# Tuning an antibody Fv against a DUF1573 domain-containing protein

The target is a DUF1573 domain-containing protein, and the sequence used here may be just one domain of it. The antibody is modelled against a site made mostly of loops, with a few strand residues alongside.

Target sequence: MSTTRSGEMVSAQIGKMGVIANLTNANFALADGQCFNVKNDGTAPVALQVQLAGMPDGEFIETTFDIGWNPEIVRVVKQTSLSNINLKYGY

Starting Fv: VH: EVQLVQSGAEVKKPGESLKISCKGSGYTFTLYHIGWVRQMPGKGLEWMGIIDPYDSDTRYSPSFQGQVTISADKSITTAYLQWSSLKASDTAMYYCARASLSGYFEYWGQGTLVTVSS VL: DIVMTQTPLSSPVTLGQPASISCRSSQSLSNSNGVMALSWLQQRPGQPPRLLIYDATNRFSGVPDRFSGSGAGTDFTLKISRVEAEDVGVYYCMQDLQLPLTFGGGTKVEIK

Folding the sequences together gives this model.
């Protein structure tokens, strides 16, 4: 079920969640280097720079996180000056 | 092995400029922030500011805002702390430190002693 | 600004005996995930600081297990179970919950 799996399976496979906090102060990563998906609980899509699991360290690419769960496999979310964002992580 | 190697000790006079350096090696320089910490003789530690070497986004302690300039050159994996006009009260040990991705300082440079006297 | 208060200012200790250092913050250091944004640093005489403990309780790589951190909220403790000669120095707590980053005033551990 690839269409259900691509959207619903990301949500259905989440065993741990938390808040992506402090992006105005620092990048966000999990302490053990665990990769994660991003949930946008805000009211609009948000463009952020990220290091994806397959990218070299220290390289970032801009991607847009649509409202809800997003399929990107993220290792690092880069610090931003944007306000009014409401993001969660899950894995 | 993560290393932060700072430039050597400086003896200066009031009113002179100074730029000291902190060269990072053994890690991906642009992934981690670099902070600067002052330790006045016989005193504790004071956070001066922090820089993201990826885009040079820099945040200063209110106590140091406008007093120093923090910068980085990612092409040579080096961060800098700079004064345009030194004061005798700038006499101190200055450390650079690499922040974790969460913001605490994991690795520290050896320090640069700056002595400012007539 | 978050004020960090350390006690005692000085802790003379007999070799092989425990030492305990307290750090109190002016506000809770718990982040949105319940992680305590509190670290402990050691500065040996004539040396730079080095990280001992992060997130209040986690030993940094290469730190001996005689060092342990505990506490939550506004109250934190660093313990050295058996003080060795190389443990002489000044110990600092630091918060990384918010900018500006702030340090405690330091606690000097010395052998008596």
């Amino acid at each position: 079920m690839s269409t259900t799996r691509s959207g619903e399976m990301v949500s259905a496979q989440i065993g741990k969640m938390g808040v992506i906090a402090n992006l105005t102060n620092a990048n966000f990563a999990l302490a053990d280097g665990q990769c994660f998906n991003v949930k946008n609980d805000g009211t609009a899509p948000v463009a952020l720079q990220v290091q994806l699991a397959g990218m070299p360290d220290g390289e970032f690419i801009e991607t847009t996180f649509d409202i809800g769960w997003n399929p990107e496999i993220v290792r690092v979310v880069k610090q931003t000056s944007l306000s009014n964002i409401n993001l969660k992580y899950g894995y | 092995e993560v290393q932060l190697v700072q430039s050597g000790a400086e003896v200066k006079k009031p009113g002179e400029s100074l730029k000291i350096s902190c060269k990072g090696s053994g890690y991906t320089f642009t992934l981690y922030h670099i902070g600067w910490v002052r330790q006045m003789p016989g005193k504790g530690l004071e956070w001066m500011g922090i820089i993201d070497p990826y885009d040079s986004d820099t945040r200063y302690s209110p106590s140091f805002q406008g007093q120093v300039t923090i910068s980085a050159d990612k092409s040579i994996t080096t961060a800098y702390l700079q004064w345009s006009s030194l004061k005798a009260s700038d006499t101190a040990m200055y450390y650079c430190a690499r922040a974790s991705l969460s913001g605490y300082f994991e690795y520290w440079g050896q320090g640069t002693l700056v002595t400012v006297s007539s | 600004d978050i004020v960090m208060t350390q006690t005692p200012l000085s802790s003379p200790v007999t070799l092989g005996q425990p030492a305990s250092i307290s750090c109190r913050s002016s506000q809770s250091l718990s982040n949105s995930n319940g992680v305590m944004a509190l670290s402990w640093l050691q500065q040996r005489p004539g040396q730079p600081p080095r990280l001992l403990i992060y997130d209040a309780t986690n030993r940094f790589s290469g730190v001996p297990d005689r060092f342990s951190g505990s506490g939550a909220g506004t109250d934190f403790t660093l313990k050295i179970s058996r003080v060795e000669a190389e443990d002489v120095g000044v110990y600092y707590c630091m918060q990384d919950l918010q900018l500006p980053l702030t340090f405690g005033g330091g606690t000097k551990v010395e052998i008596k």

Numbering runs sequentially along each chain rather than following an antibody scheme. In the starting complex, the VH loops face target T24 to A29, D57 to F60, K78 and Q79, while VL reaches target V19 and N25.

Structures and outcomes alike are computed: a model's rating of the predicted interface settles each comparison, and nothing is measured at the bench. Each mutant is made from, and compared with, the best design so far, called the parent sequence.

## 1. VL S30V

VL S30V comes out about level with the parent sequence in the prediction and is not kept. Neither serine nor valine makes a steady target contact from this CDR-L1 position. The pose does shift: VH H33 trades its hydrogen bond to target Q79 for contacts with target N25, VH D52 gains a hydrogen bond to target N27, and VH T28 and L31 lose contacts with target D57 and N27, respectively. These gains and losses may roughly cancel.

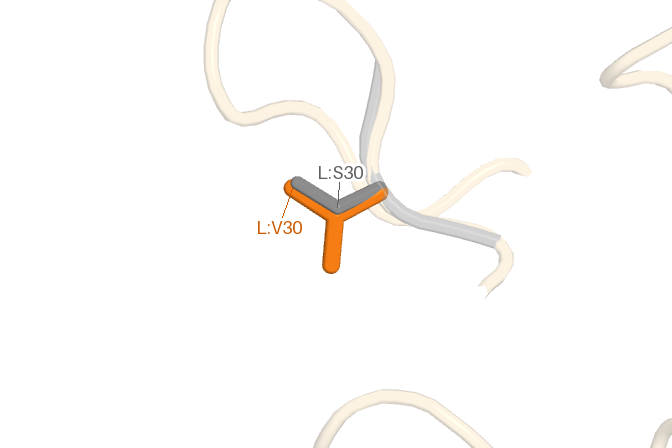
VL S30V, with the old binder laid onto the new pose, shows the old side chain in gray and the new in orange, with no target residue (blue in the close-ups) near enough to draw. Here and below, any dashes link polar atoms that lie close in one sampled model; only those that persist from model to model count as bonds in the text.

## 2. VH L31Y + VH L101A

VH L31Y + VH L101A is predicted to bind more weakly. In the parent sequence, VH L31 in CDR-H1 rests against target D57 and hydrogen-bonds through its backbone to target N27, while VH L101 in CDR-H3 leans on target A29. The mutant cannot be placed reliably. Crowding at the first position or lost packing at the second could be responsible.

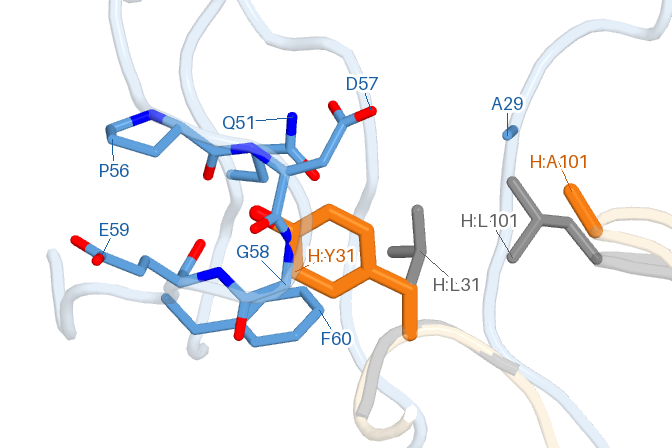
VH L31Y + VH L101A, laid onto the parent pose, is shown with target A29, Q51 and P56 to F60.

## 3. VH L31V + VL L97I

With VH L31V + VL L97I, the design falls far behind in the prediction. The original VH L31 contacts target N27 and D57, whereas VL L97 in CDR-L3 only grazes target N22 and N25. Both changes stay hydrophobic but move the branch point next to the backbone, which may disturb the loops. There is no trustworthy mutant pose to confirm that.

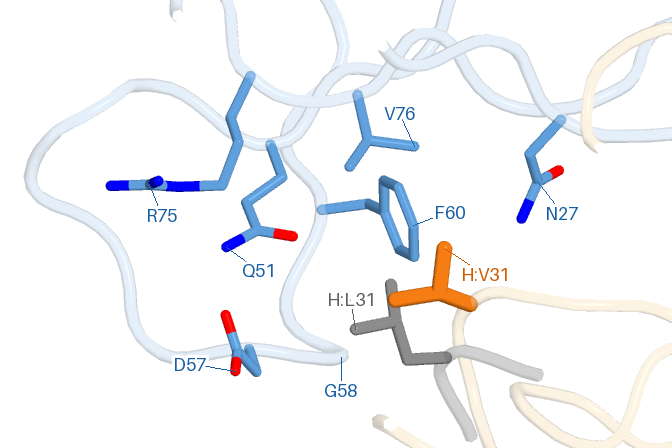
VH L31V is shown among target residues including N27, D57, G58 and V76.

## 4. VH D52N + VH R59L

By the model, VH D52N + VH R59L is much less likely to bind. In the parent's CDR-H2, VH D52 forms a salt bridge with target K78, and VH R59 hydrogen-bonds to the backbone of target T24. Asparagine lacks the charge for the first interaction, and a leucine side chain cannot donate the second. Either loss could matter, but the changes come together and the new pose is uncertain.

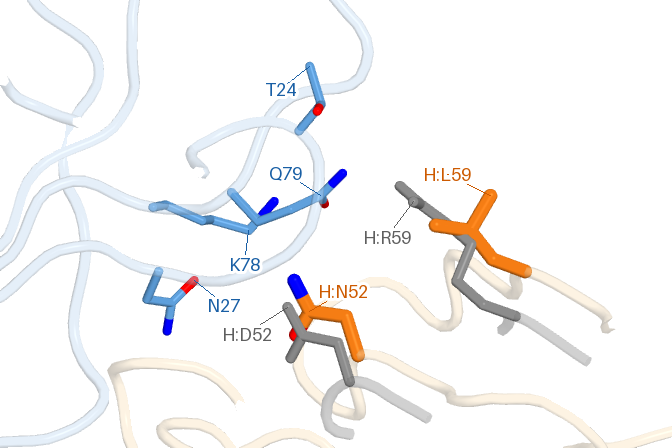
VH D52N + VH R59L appears beside target T24, N27, K78 and Q79.

## 5. VH L31Y

On its own, VH L31Y is far inferior by the score. No dependable complex emerges, and a plausible reading is that tyrosine fits poorly where leucine lies against target D57. Mutant 2 carries the same change and loses less, so its setback cannot simply be blamed on VH L101A.

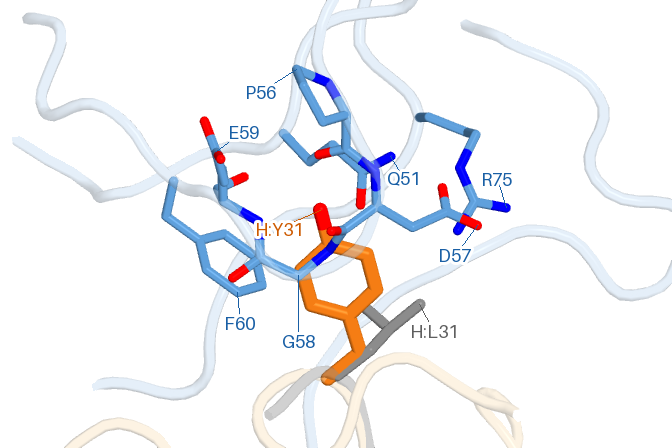
VH L31Y, overlaid on the parent pose, is shown with target Q51, P56 to F60 and R75.

## 6. VH H33S + VH Y54F

VH H33S + VH Y54F comes out behind in the prediction. VH H33 originally touches target A26 and hydrogen-bonds to target Q79, while the VH Y54 ring lies against target F60 and K78. Serine shortens the reach of one position, and phenylalanine removes the hydroxyl from the other. The mutant's placement is unreliable, and neither change can be singled out.

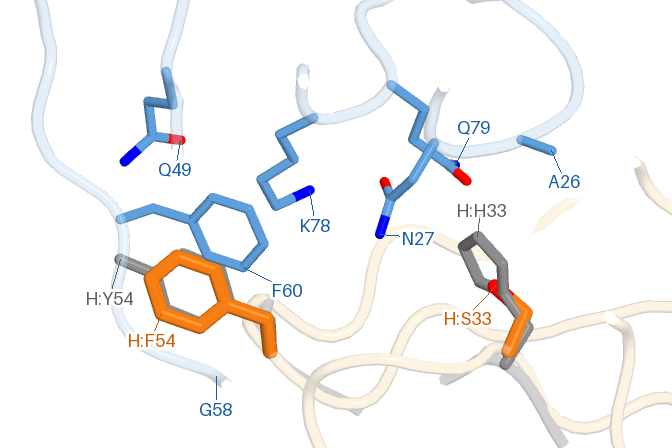
VH H33S + VH Y54F is drawn with target residues including A26, F60, K78 and Q79.

## 7. VH D55W

The model rates VH D55W as less likely to bind. The aspartate joins VH D52 in pairing with target K78. Tryptophan is neutral and much larger, so a lost salt bridge is a reasonable explanation, though the new contacts cannot be read with confidence.

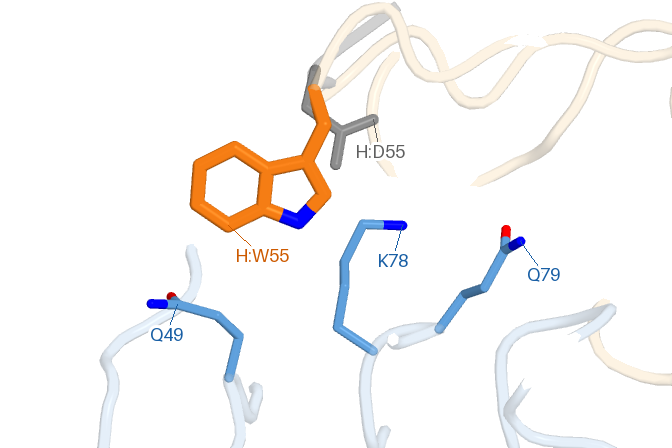
VH D55W is shown near target Q49, K78 and Q79.

## 8. VH L31N

Much weaker binding is predicted for VH L31N. Asparagine is close to leucine in size but polar, and the model finds no convincing pose for it. Since the original hydrogen bond to target N27 uses the backbone, the likelier problem is losing leucine's nonpolar surface against target D57.

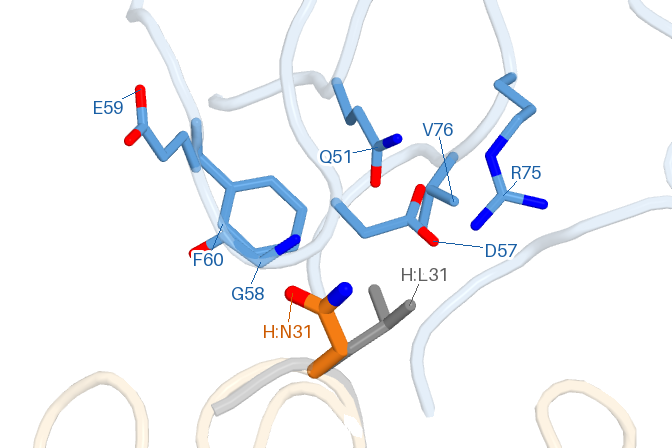
VH L31N, laid onto the parent pose, appears with target Q51, D57 to F60, R75 and V76.

## 9. VL N33Y

VL N33Y lands far behind the parent sequence in the prediction. This CDR-L1 asparagine hydrogen-bonds to the backbone of target V19, a strand residue. Such a bond needs a particular distance and angle, which the much longer tyrosine probably cannot reproduce. The mutant's own pose remains unresolved.

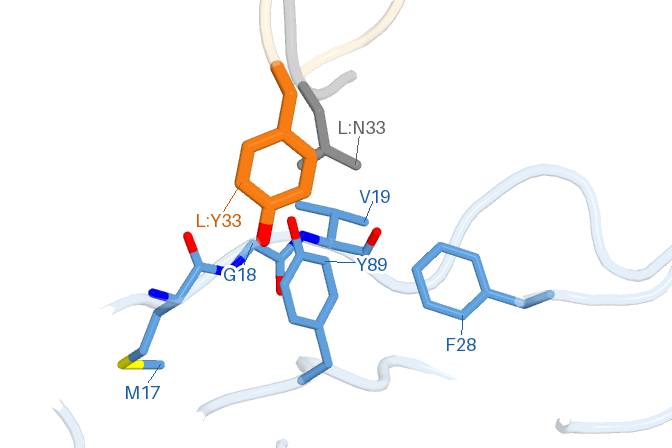
VL N33Y, overlaid on the parent pose, is shown with target M17, G18, V19, F28 and Y89.

## 10. VH S102I + VL N33F

By the score, VH S102I + VL N33F is far inferior. VH S102 only brushes target A26, while VL N33 supplies the hydrogen bond to target V19, which a phenylalanine side chain cannot make. Mutant 9 makes the VL change the natural suspect, but without a reliable pose or a separate test, the isoleucine may also contribute.

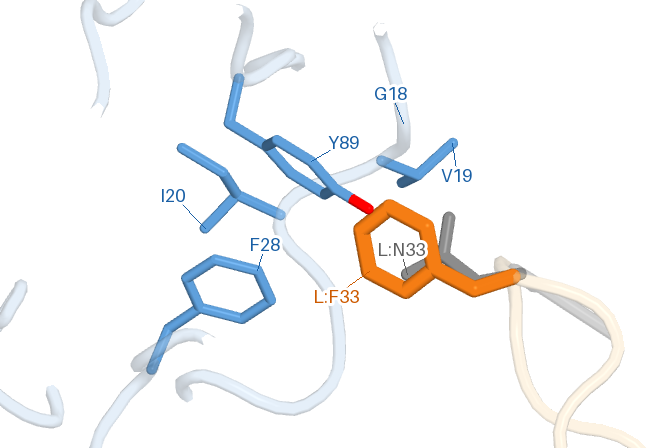
VL N33F, laid onto the parent pose, appears with target G18, V19, I20, F28 and Y89.

## 11. VH L31V

VH L31V alone is predicted to bind more weakly. The pose is uncertain, but valine may be too short to match leucine's contact with target D57. Aromatic, polar and smaller replacements all trail leucine, suggesting that both shape and hydrophobicity count here. Mutant 3 loses more, so VL L97I probably adds a penalty in that combination.

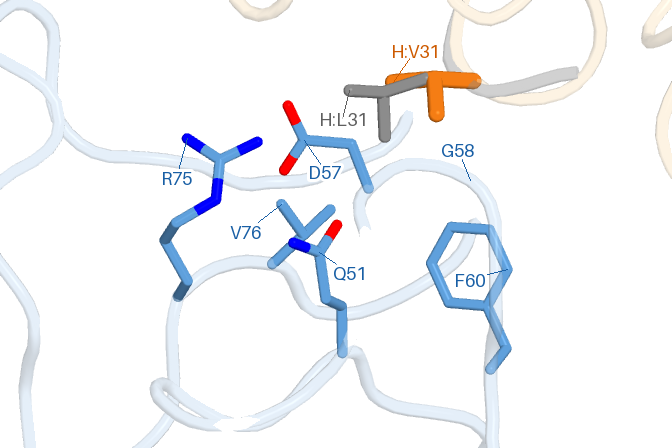
VH L31V, overlaid on the parent pose, is drawn with target Q51, D57, G58, F60, R75 and V76.

## 12. VH E106D

VH E106D is essentially tied by the score, so the parent sequence stays as it is. The change shortens an acidic CDR-H3 side chain while keeping its charge. Neither version holds a steady contact with the target, which fits the neutral result.

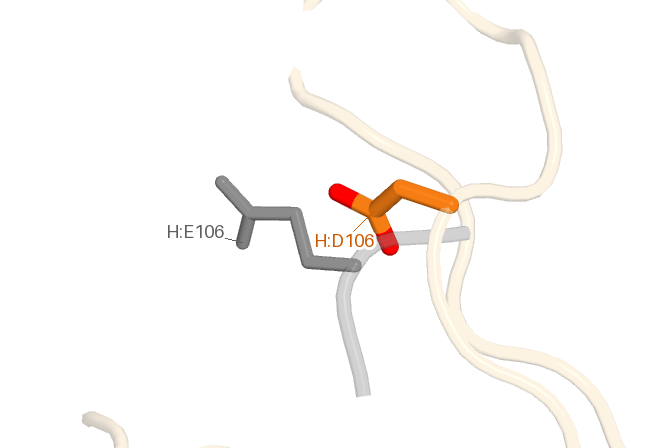
VH E106D is shown with no target residue close enough to draw.

## 13. VL D96N

VL D96N comes out ahead in the prediction and becomes the parent sequence. Neither residue at this CDR-L3 position touches the target consistently, so the contacts do not explain the gain. Removing a negative charge might help the loop indirectly, but that is conjecture.

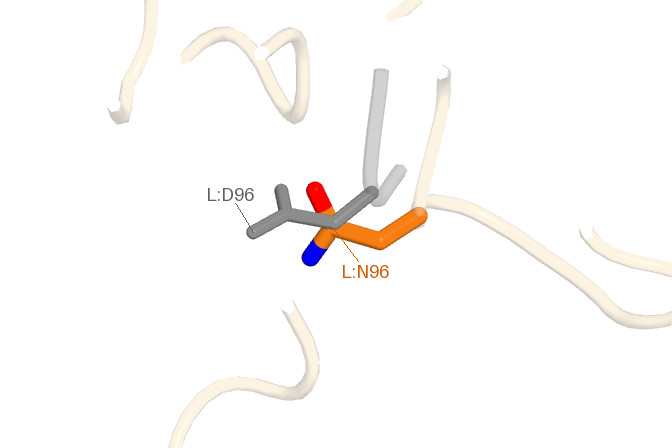
VL D96N is shown with no target residue within drawing range.

## 14. VH H33L

VH H33L is predicted to bind much more tightly and is carried forward with VL D96N. In the parent sequence at this point, the histidine simply rests against target Q79, without the hydrogen bond seen at the start. Leucine touches both target Q79 and N25. Nearby, VH D52 gains a hydrogen bond and close contact with target Q79, and VH T30 settles against target G58.

Leucine seems to fit better between the two target loops, perhaps also letting target Q79 pair with VH D52. Polar target residues have carbon atoms and flat amide faces that a nonpolar side chain can cover while a neighbour supplies the hydrogen bond.

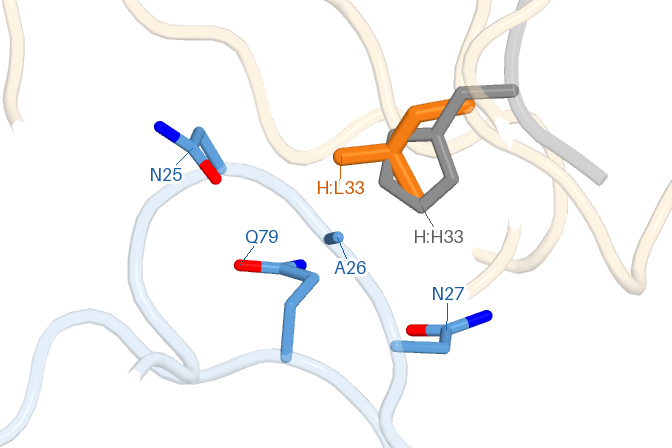
VH H33L is shown with target N25, A26, N27 and Q79.

## 15. VH L101F + VH E106D

VH L101F + VH E106D is superior by the score, and both changes enter the parent sequence. Phenylalanine lies against target N27 and A29, as leucine does, and VH L33 picks up a contact with target A26. VH position 106 still has no steady partner. The broader ring plausibly covers this target loop better. Since VH E106D alone is neutral in mutant 12, the phenylalanine is the likelier contributor, although it is never tested separately.

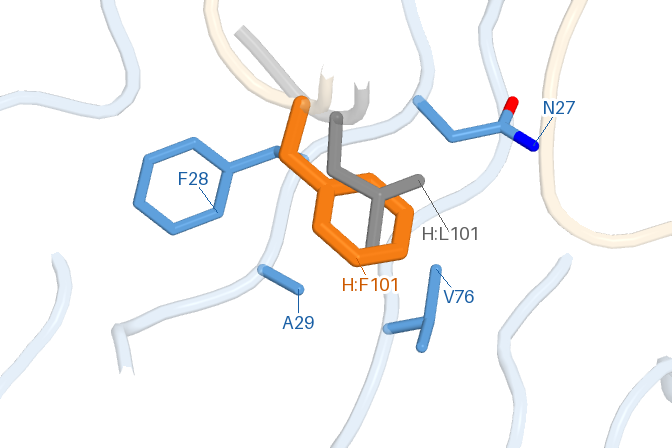
VH L101F appears with target N27, F28, A29 and V76.

## 16. VH Y54R

According to the model, VH Y54R is far less likely to bind. The tyrosine now lies against target E59, F60 and K78 and hydrogen-bonds to the backbone of target F60. Arginine gives no credible pose. It removes the aromatic ring and would bring a positive charge near target K78, either of which could account for the drop.

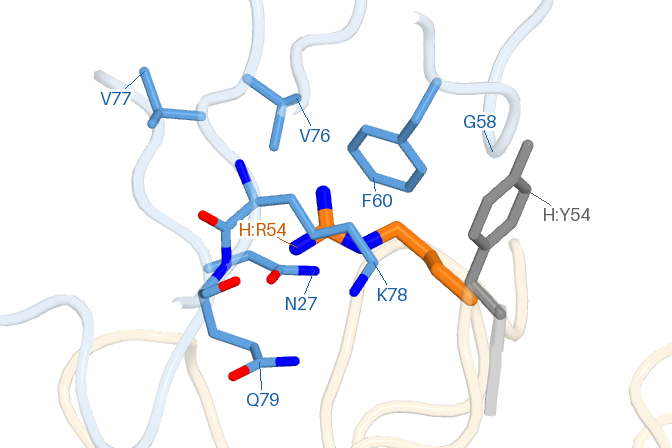
VH Y54R, laid onto the parent pose, is shown with target N27, G58, F60 and V76 to Q79.

## 17. VH D55E + VH R59Q

The prediction puts VH D55E + VH R59Q behind the parent sequence. VH E55 hydrogen-bonds to target Q49 in place of the salt bridge to target K78. VH Q59 keeps the bond to the target T24 backbone but lacks arginine's hydrogen bond to target Q79 and its contact with target S81. VH D52 also loses its bond to target Q79, while gaining packing against target K78.

The loss cannot be assigned to either change alone, but the glutamate shows that keeping a charge does not guarantee keeping its partner.

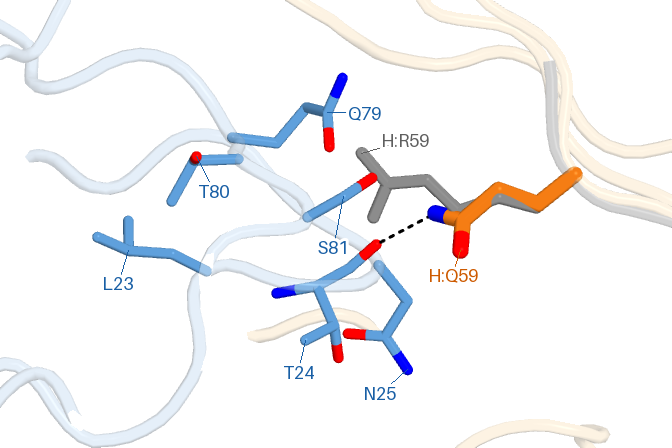
VH R59Q is drawn with target L23 to N25 and Q79 to S81.

## 18. VH T28N

Weaker binding is predicted for VH T28N, and it is not kept. Threonine sits against target D57, whereas asparagine hydrogen-bonds to that residue's backbone. Meanwhile, VH T30 loses its packing with target G58, and VH L31 its packing with target D57. The new bond apparently does not make up for a looser fit along CDR-H1.

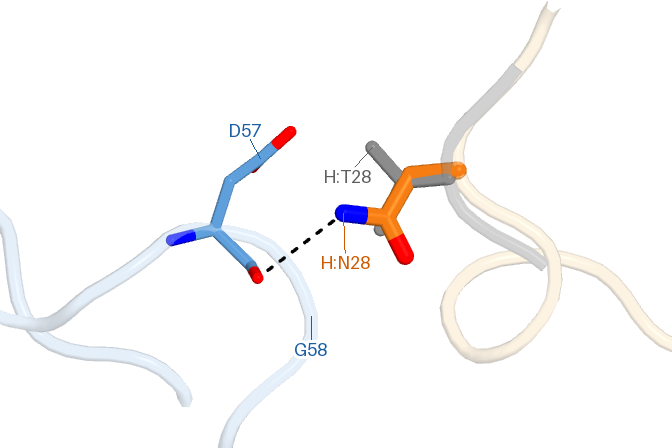
VH T28N is shown beside target D57 and G58.

## The resulting design

The best design overall is mutant 15, which carries VH H33L + VH L101F + VH E106D + VL D96N. It comes out far ahead of the starting Fv in the prediction, and its interface is modelled with confidence.

Final Fv: VH: EVQLVQSGAEVKKPGESLKISCKGSGYTFTLYLIGWVRQMPGKGLEWMGIIDPYDSDTRYSPSFQGQVTISADKSITTAYLQWSSLKASDTAMYYCARASFSGYFDYWGQGTLVTVSS VL: DIVMTQTPLSSPVTLGQPASISCRSSQSLSNSNGVMALSWLQQRPGQPPRLLIYDATNRFSGVPDRFSGSGAGTDFTLKISRVEAEDVGVYYCMQNLQLPLTFGGGTKVEIK

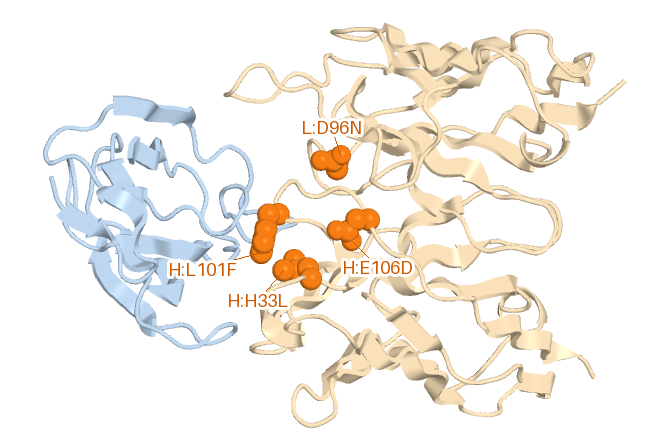
The whole final complex is shown with the target in pale blue, the binder in pale orange and the side chains that differ from the start as orange spheres.

## What this target wants from a binder

Along the target loop from N25 to A29, the predictions favor well-fitted nonpolar side chains. Leucine at VH 33 has the clearest support, while phenylalanine at VH 101 is supported as part of a pair. VH I50 and VL L99 also cover target N25. Asparagine is preferred to aspartate at VL 96, although its hydrogen bond to target N25 in the final model comes from its backbone.

Around target K78 and Q79, the predictions favor the original CDR-H2: short acidic side chains at VH 52 and 55, tyrosine at VH 54 against target F60, and a long hydrogen-bond donor, arginine, at VH 59. The evidence for VH 52 and 59 comes only from paired changes and contacts. Elsewhere, they favor VH T28 and L31 against target D57, and the small amide of VL N33 at the target V19 backbone.

The changes to avoid, by the model, are aromatic, polar or shorter replacements for VH L31, aromatic rings at VL 33, and removing acidic groups or adding positive charge near target K78. Trading snug CDR-H1 packing for a new hydrogen bond is also predicted to be a poor exchange.